# A nanobody against a CHRD domain-containing protein

Let's begin with a phenylalanine. It sat on a short helical stretch of our target, a CHRD domain-containing protein from Bacteroidota, offering an aromatic ring next to a loop rich in aspartate. Our binder was a nanobody. Every structure and outcome here was computed, and none was checked by experiment.

Here is the target: MHKNFLLLPLLALLLAFTACEKEEYTISEPESQSFKTNDLAKAHKTKDRYVADLMSLNNSGVMGQAILTLEDGMLTVHIEASGMVPNVAHAQHIHGHTDSPRASVCPPPAADTNDDGMISVAEGVPFYGGILLALTPFPVADADGNIDYTNTFEYTGDLGQLQKRVIVLHGGNFDGEFIPSLPVACGKISVKK

And the starting nanobody: EVQLVESGGGLVQAGGSLRLSCAASGFIPRRNIFTWYRQAPGKEREWVAAITGRGKTAYADSVKGRFTISRDNSKNTVYLQMNSLKPEDTAVYYCNVWIILSDLGAKQYWGQGTQVTVSS

Folding the sequences together gives this model.
Amino acid sequence: MHKNFLLLPLLALLLAFTACEKEEYTISEPESQSFKTNDLAKAHKTKDRYVADLMSLNNSGVMGQAILTLEDGMLTVHIEASGMVPNVAHAQHIHGHTDSPRASVCPPPAADTNDDGMISVAEGVPFYGGILLALTPFPVADADGNIDYTNTFEYTGDLGQLQKRVIVLHGGNFDGEFIPSLPVACGKISVKK
Amino acid sequence: EVQLVESGGGLVQAGGSLRLSCAASGFIPRRNIFTWYRQAPGKEREWVAAITGRGKTAYADSVKGRFTISRDNSKNTVYLQMNSLKPEDTAVYYCNVWIILSDLGAKQYWGQGTQVTVSS
Repeated sequence: MHKNFLLLPLLALLLAFTACEKEEYTISEPESQSFKTNDLAKAHKTKDRYVADLMSLNNSGVMGQAILTLEDGMLTVHIEASGMVPNVAHAQHIHGHTDSPRASVCPPPAADTNDDGMISVAEGVPFYGGILLALTPFPVADADGNIDYTNTFEYTGDLGQLQKRVIVLHGGNFDGEFIPSLPVACGKISVKK
Repeated sequence: EVQLVESGGGLVQAGGSLRLSCAASGFIPRRNIFTWYRQAPGKEREWVAAITGRGKTAYADSVKGRFTISRDNSKNTVYLQMNSLKPEDTAVYYCNVWIILSDLGAKQYWGQGTQVTVSS
């Protein structure tokens, strides 16, 4: 009697502990007031136009351009790209670092930590940072692999200075399989005019 | 829990050299990226160099040819050899490690920083 009751609770407890630690996506956030102050001060500059030239990642052949307009607290994002896998939706995000005031960069080829021939989302995070804004609804590429996307978002403090951020497009083929998360293009946002 | 401790900072004249160390404690899984950042007074932290668990490296353009990142996995230590130092290299240098948990998951740790001062 006693032995049967002890086995069930112990097994359930072990499964709960082992499952939680291996799948966590974490960006460390320092407690820094200067970080918040710097982001807010720089985000309030009067410049209202930005551009990102989207260059291929993972040999995807994807190329494009984003134009961003910030006006009256609203951010309009226009993305045109070619070389996308046709007839599927492609995730796209603004990425950045929020744990310290630093600029994102696009991942170098060295970011492929396991030499499998691709840079995964997680391998890109040390360079482009976490997701700050999902650019929804995610566009469906047309039959020729093109997207022409526009939407408007509330500009929040987490975005901070846009010129410190990058845009990443996702969804590509690798080894004959479509991988929805695969980073296929990256571009650093820079001030226009 | 992973902890990173930087050392080897100090005062050096322009044209000189320094070697920074980042000693890690705790288990570092094989899929990892160590990165050096630096932060000059009144400026934001900037990326300097990266090295993976398999020894692949990348450098910021401002330090290419002058800085070399390396690692000794038996000591859990990453090094930054800084040659031909310039006054604009003056900064607090921070070590960072990203542990790649899966294709979608990663976790990072920071060191406390070490001061490098390059006098003209």

Numbering runs sequentially along each chain, without an antibody scheme. That phenylalanine was the target's F127, and binder residues I33, W47 and A50 gathered around it. A script chose the substitutions, and each trial was compared with the parent, the best design up to that point.

## The three binding loops

In the first trial, the sequence containing I to M at position 33, L to H at 101 and L to W at 104 was predicted to bind more loosely. In the parent, I33 of CDR1 rested against the target's T113, P126 and F127. In CDR3, L101 grazed the target's E24 and L104 leaned on its V121. The variant could not be placed reliably, so its contacts were unknown. Reshaping those hydrophobic side chains may have spoiled the fit, but we cannot blame any one substitution.

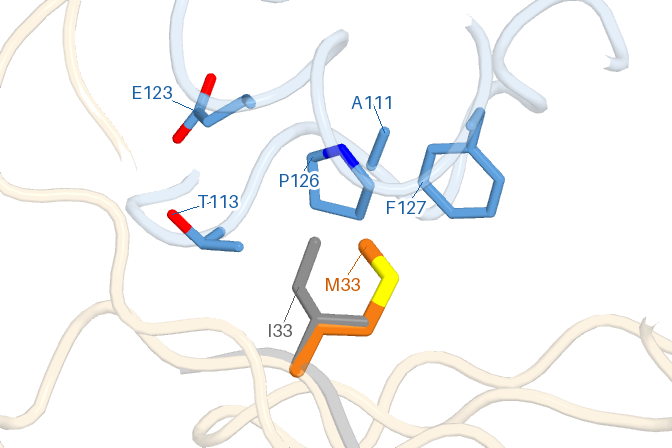
I to M at position 33, overlaid on the parent's pose near target T113, P126 and F127, with the old side chain gray, the new one orange and target residues blue. Throughout, dashed lines are the polar contacts of just the one model drawn; the text goes by what most predictions agree on, which may be fewer bonds.

Once K to H at position 56 was introduced, the modelled interaction weakened. This CDR2 lysine had touched the target's A110 and formed a salt bridge with its D115. The variant had no trustworthy pose, but histidine is shorter and mostly neutral, so it was probably a poor partner for aspartate.

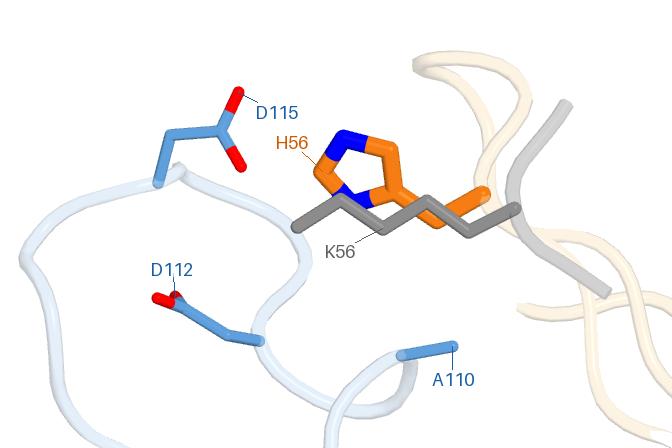
K to H at position 56, with target A110, D112 and D115.

With K to Y at position 56 in place, predicted binding fell, again without a dependable pose. Tyrosine could offer surface to the target's A110 but no charge to D115. Together, these trials suggested that the positive charge mattered.

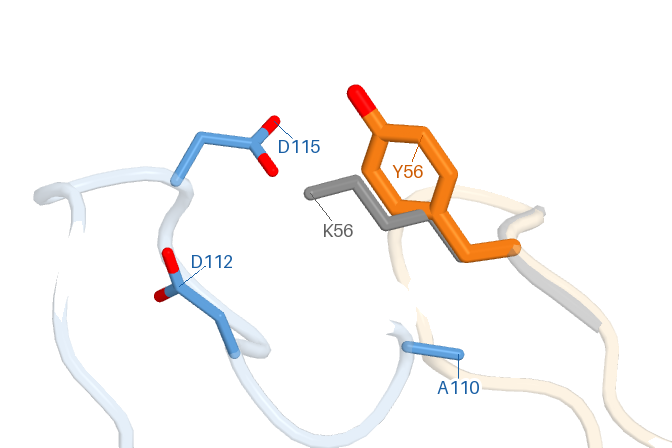
K to Y at position 56, overlaid on the parent's pose beside target A110, D112 and D115.

Making W to K at position 98, I to L at 100 and L to I at 104, all in CDR3, severely compromised expected binding. W98 had covered the target's V125 and P126, I100 its A122 and E123, and L104 its V121. No convincing pose emerged. Putting a charge where a broad ring had met a nonpolar patch is a plausible cause, though it was never tested alone.

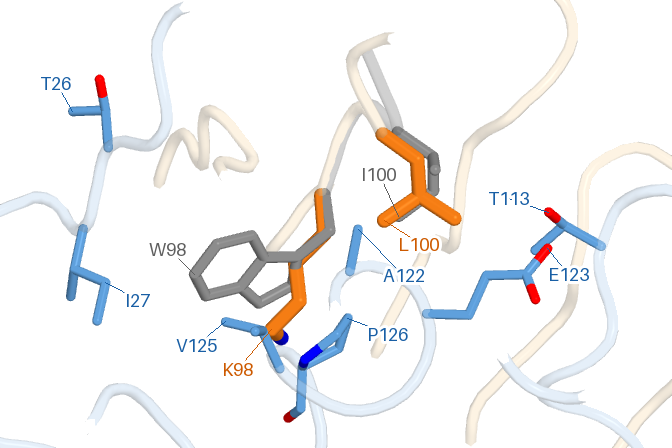
W to K at position 98 and I to L at 100, overlaid on the parent's pose near target A122, E123, V125 and P126.

The sequence containing R to H at position 31 bound more loosely in the prediction. Look at what this CDR1 arginine had been doing on the target: hydrogen bonding to T113, lying against N114 and making a salt bridge with E123. The variant's placement was uncertain, but histidine presumably lacked the reach and charge for that job.

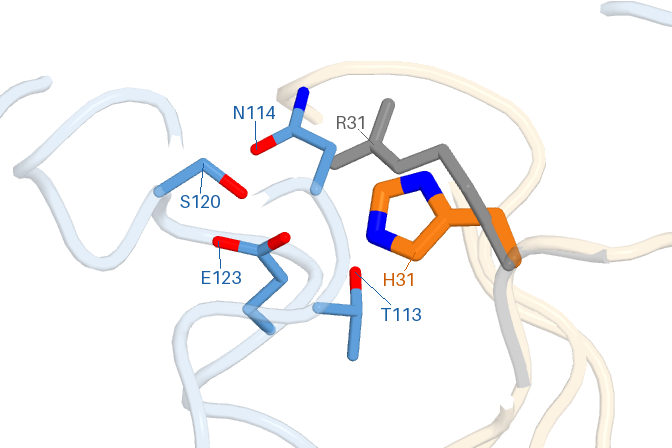
R to H at position 31, overlaid on the parent's pose near target T113, N114 and E123.

Once T to Y at position 52, R to K at 54 and I to T at 100 were introduced, the computed interaction weakened sharply. In CDR2, T52 had sat against the target's T113, while R54 bonded to that residue's backbone, touched N114 and paired with D115. With no reliable pose, we can only suspect that tyrosine crowded the loop, or that threonine covered the target's A122 and E123 less well than I100 had.

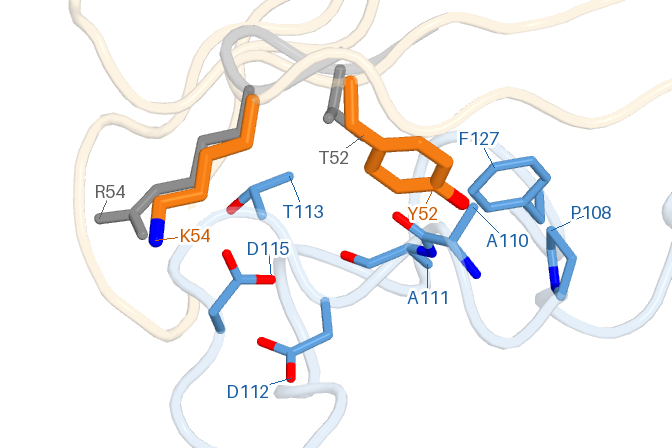
T to Y at position 52 and R to K at 54, overlaid on the parent's pose near target D112, T113 and D115.

With L to I at position 101, S to T at 102 and L to P at 104 in place, predicted binding fell. L101 and S102 had only brushed the target, at E24 and A122, whereas L104 had real contact with V121. The variant's pose was unresolved. Proline might have distorted CDR3, but its neighbors changed too.

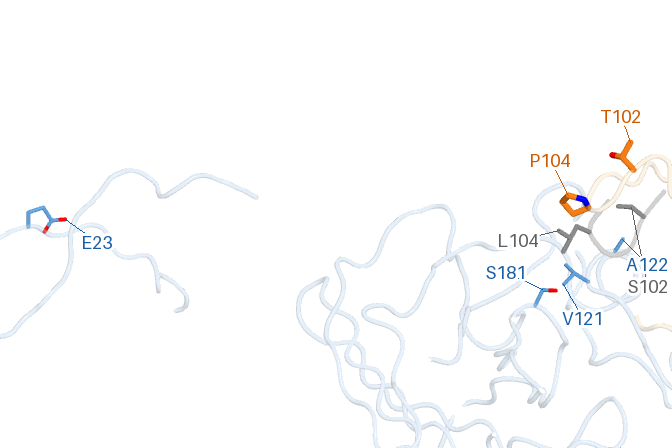
L to P at position 104 and S to T at 102, with target E23, V121, A122 and S181.

Changing R to M at position 31 compromised expected binding and left the pose in doubt. Methionine is long, but it cannot make a salt bridge to the target's E123 or donate a side-chain hydrogen bond to T113. As with histidine, the likely problem was losing arginine's charged tip. Our parent was still the starting design.

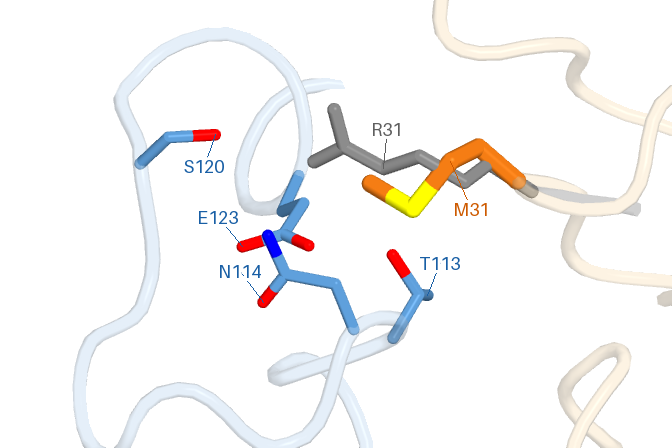
R to M at position 31, with target T113, N114 and E123.

## Around the target's T113 loop

The sequence containing T to S at position 52 was predicted to bind more tightly. Threonine had pressed on the target's T113. Serine merely skimmed A110, while the binder's I33 gained contact with the target's A111. Removing a methyl group perhaps let the surfaces settle together. This became the parent.

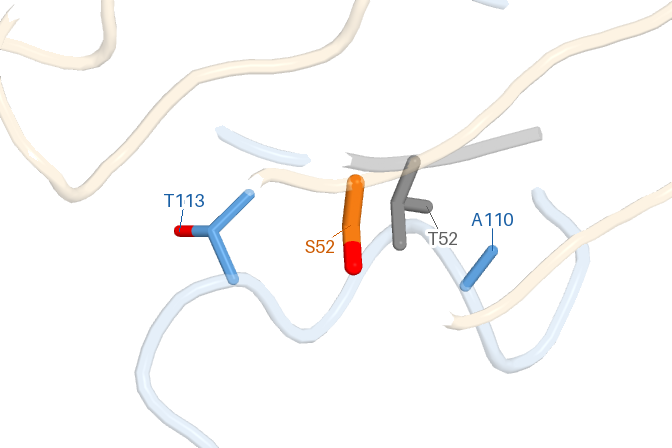
T to S at position 52, with target A110 and T113.

Once I to L at position 33, A to N at 58 and L to V at 104 were introduced, the modelled interaction weakened greatly. I33 had been nestled among the target's A111, T113, P126 and F127, and A58 of CDR2 against its P108. In this parent, L104 made a backbone hydrogen bond with the target's I27. The variant had no credible pose. Altered branching or a larger, polar asparagine could have disturbed the fit, but the effects were inseparable.

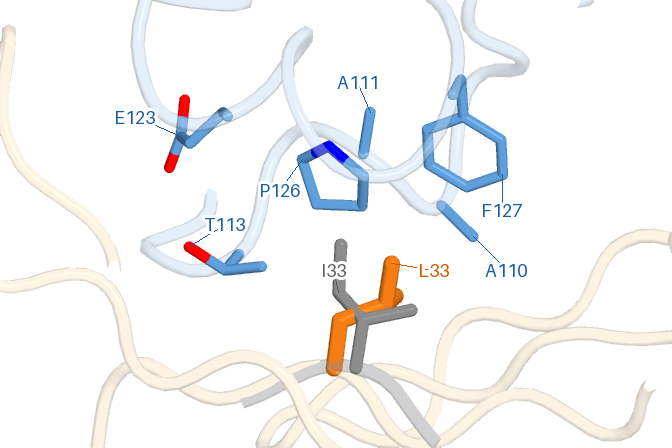
I to L at position 33, with target A111, T113, P126 and F127.

With G to S at position 53, R to A at 54 and K to R at 107 in place, predicted binding rose markedly. G53 had made no lasting contact, but serine hydrogen bonded to the backbone of the target's T113. R54 had been lying against the target's N114 and D115, and alanine instead joined T113 backbone to backbone. In CDR3, position 107 gave up a faint touch on the target's E23.

Notice the neighbors, too. The binder's S52 gained a hydrogen bond to the target's A110 backbone and K56 a salt bridge to D112, although W47 lost contact with the target's V105. Small residues seemingly let CDR2 lie along the target loop, though no single substitution can take the credit. All three were carried into the new parent.

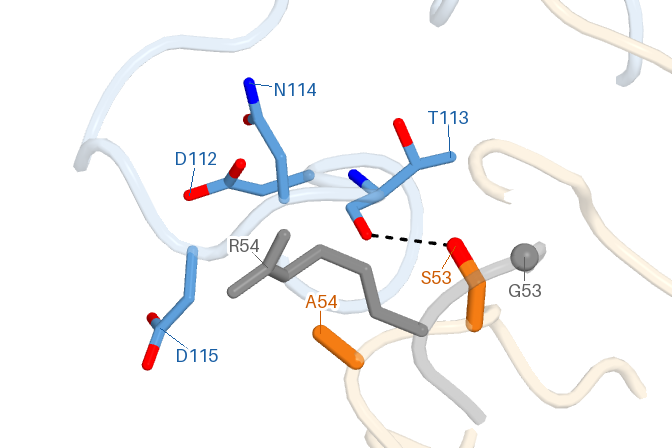
G to S at position 53 and R to A at 54, with target D112, T113, N114 and D115.

## CDR3 and the rim of the interface

Changing G to S at position 105 severely compromised expected binding. Either residue only grazed the target's A122, yet the binder's framework W110 lost its hydrogen bond to the target's D99. The local contacts did not explain so large a drop. Perhaps CDR3 needed a backbone shape that glycine adopts more easily.

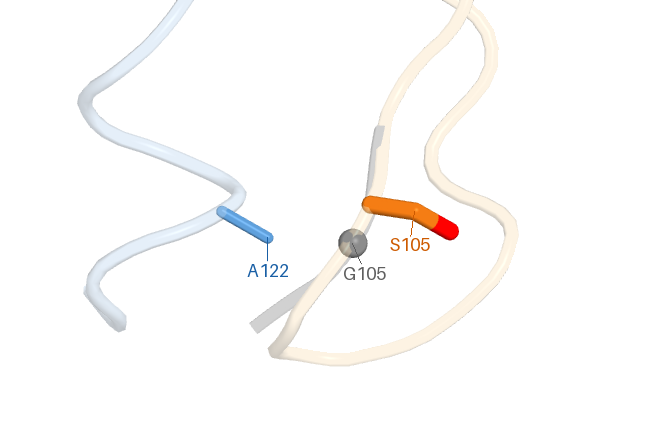
G to S at position 105, with target A122.

The sequence containing N to T at position 32, G to R at 55 and Y to H at 109 bound with about the same predicted tightness. Position 32, in CDR1, brushed the target's T113 before and after. Positions 55 in CDR2 and 109 in CDR3 never engaged the target steadily. The binder's R31 lost its touch on the target's N114, at no apparent cost. The parent stayed.

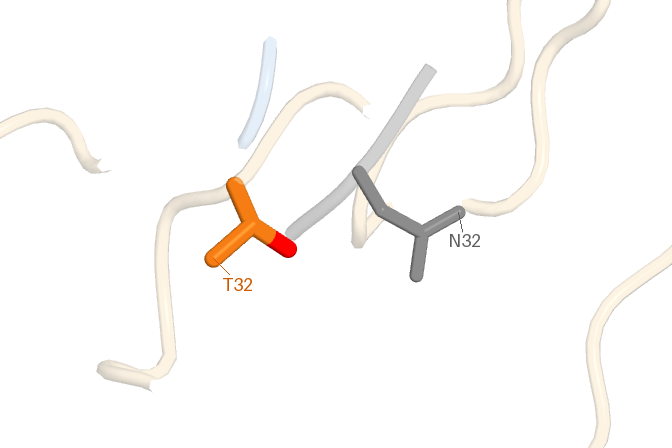
N to T at position 32, with no target residue near enough to draw.

Once G to R at position 55 was introduced alone, the modelled interaction persisted essentially unaltered. Neither residue held a target contact, so the added charge apparently found no partner, even near an acidic loop. It was not kept.

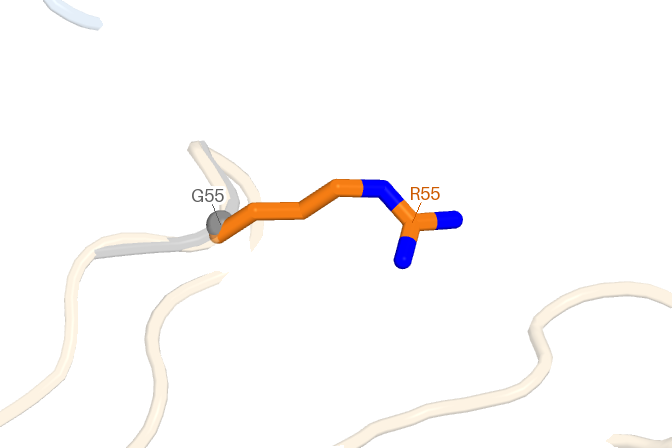
G to R at position 55, with the parent overlaid on the new pose and no target residue near enough to draw.

With D to G at position 103 in place, predicted binding fell. This CDR3 aspartate had rested on the target's S120 and shared a backbone hydrogen bond with A122. Glycine kept only a glancing contact with A122, and a new contact between the binder's A54 and the target's T113 did not compensate. Glycine can make the same backbone bond, so the side chain probably helped hold the loop in position.

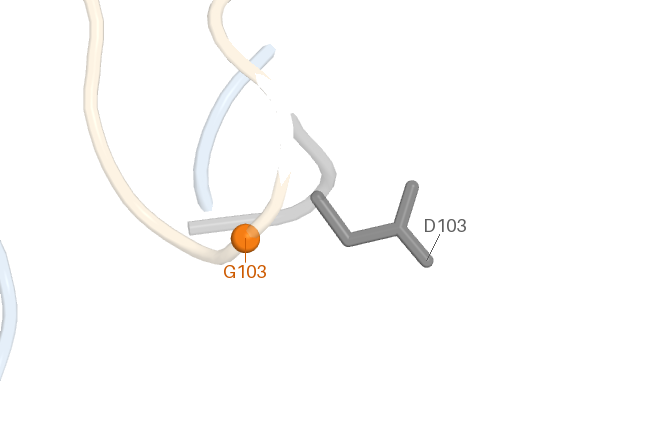
D to G at position 103, with the parent overlaid on the new pose and no target residue near enough to draw.

## The whole interface

The best design carried T to S at position 52, G to S at 53, R to A at 54 and K to R at 107. Its predicted binding was far better than the start's, with moderate confidence in the modelled interface.

Here is its sequence: EVQLVESGGGLVQAGGSLRLSCAASGFIPRRNIFTWYRQAPGKEREWVAAISSAGKTAYADSVKGRFTISRDNSKNTVYLQMNSLKPEDTAVYYCNVWIILSDLGARQYWGQGTQVTVSS

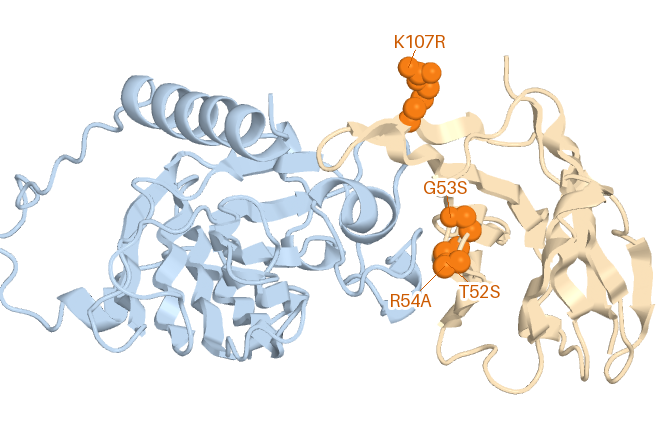
The final complex, with the target pale blue, the binder pale orange and the side chains that differ from the start as orange spheres.

So what did this target want? The predictions favored small residues at binder positions 52 to 54, hydrogen bonding to the backbone of the target's A110 and T113. They favored long, positive side chains on either side: R31 for the target's E123, and K56 for its D112 and D115. In CDR3, they favored glycine at 105 and aspartate at 103.

Hydrophobic binder residues I33, W98, I100 and L104 covered the target's helical surface from V121 to F127, with A58 against P108. These changed only in groups, so the case for each was less certain. The binder's W47 and A50 on F127, Y37 and W110 on R102, E44 on K164 and Q108 on D99 also contributed contacts, but were never varied.

The predictions argued against neutralizing positions 31 or 56, replacing G105 or D103, and reshaping several hydrophobic contacts at once. Extra charge at position 55, with nothing to pair with, offered no predicted gain.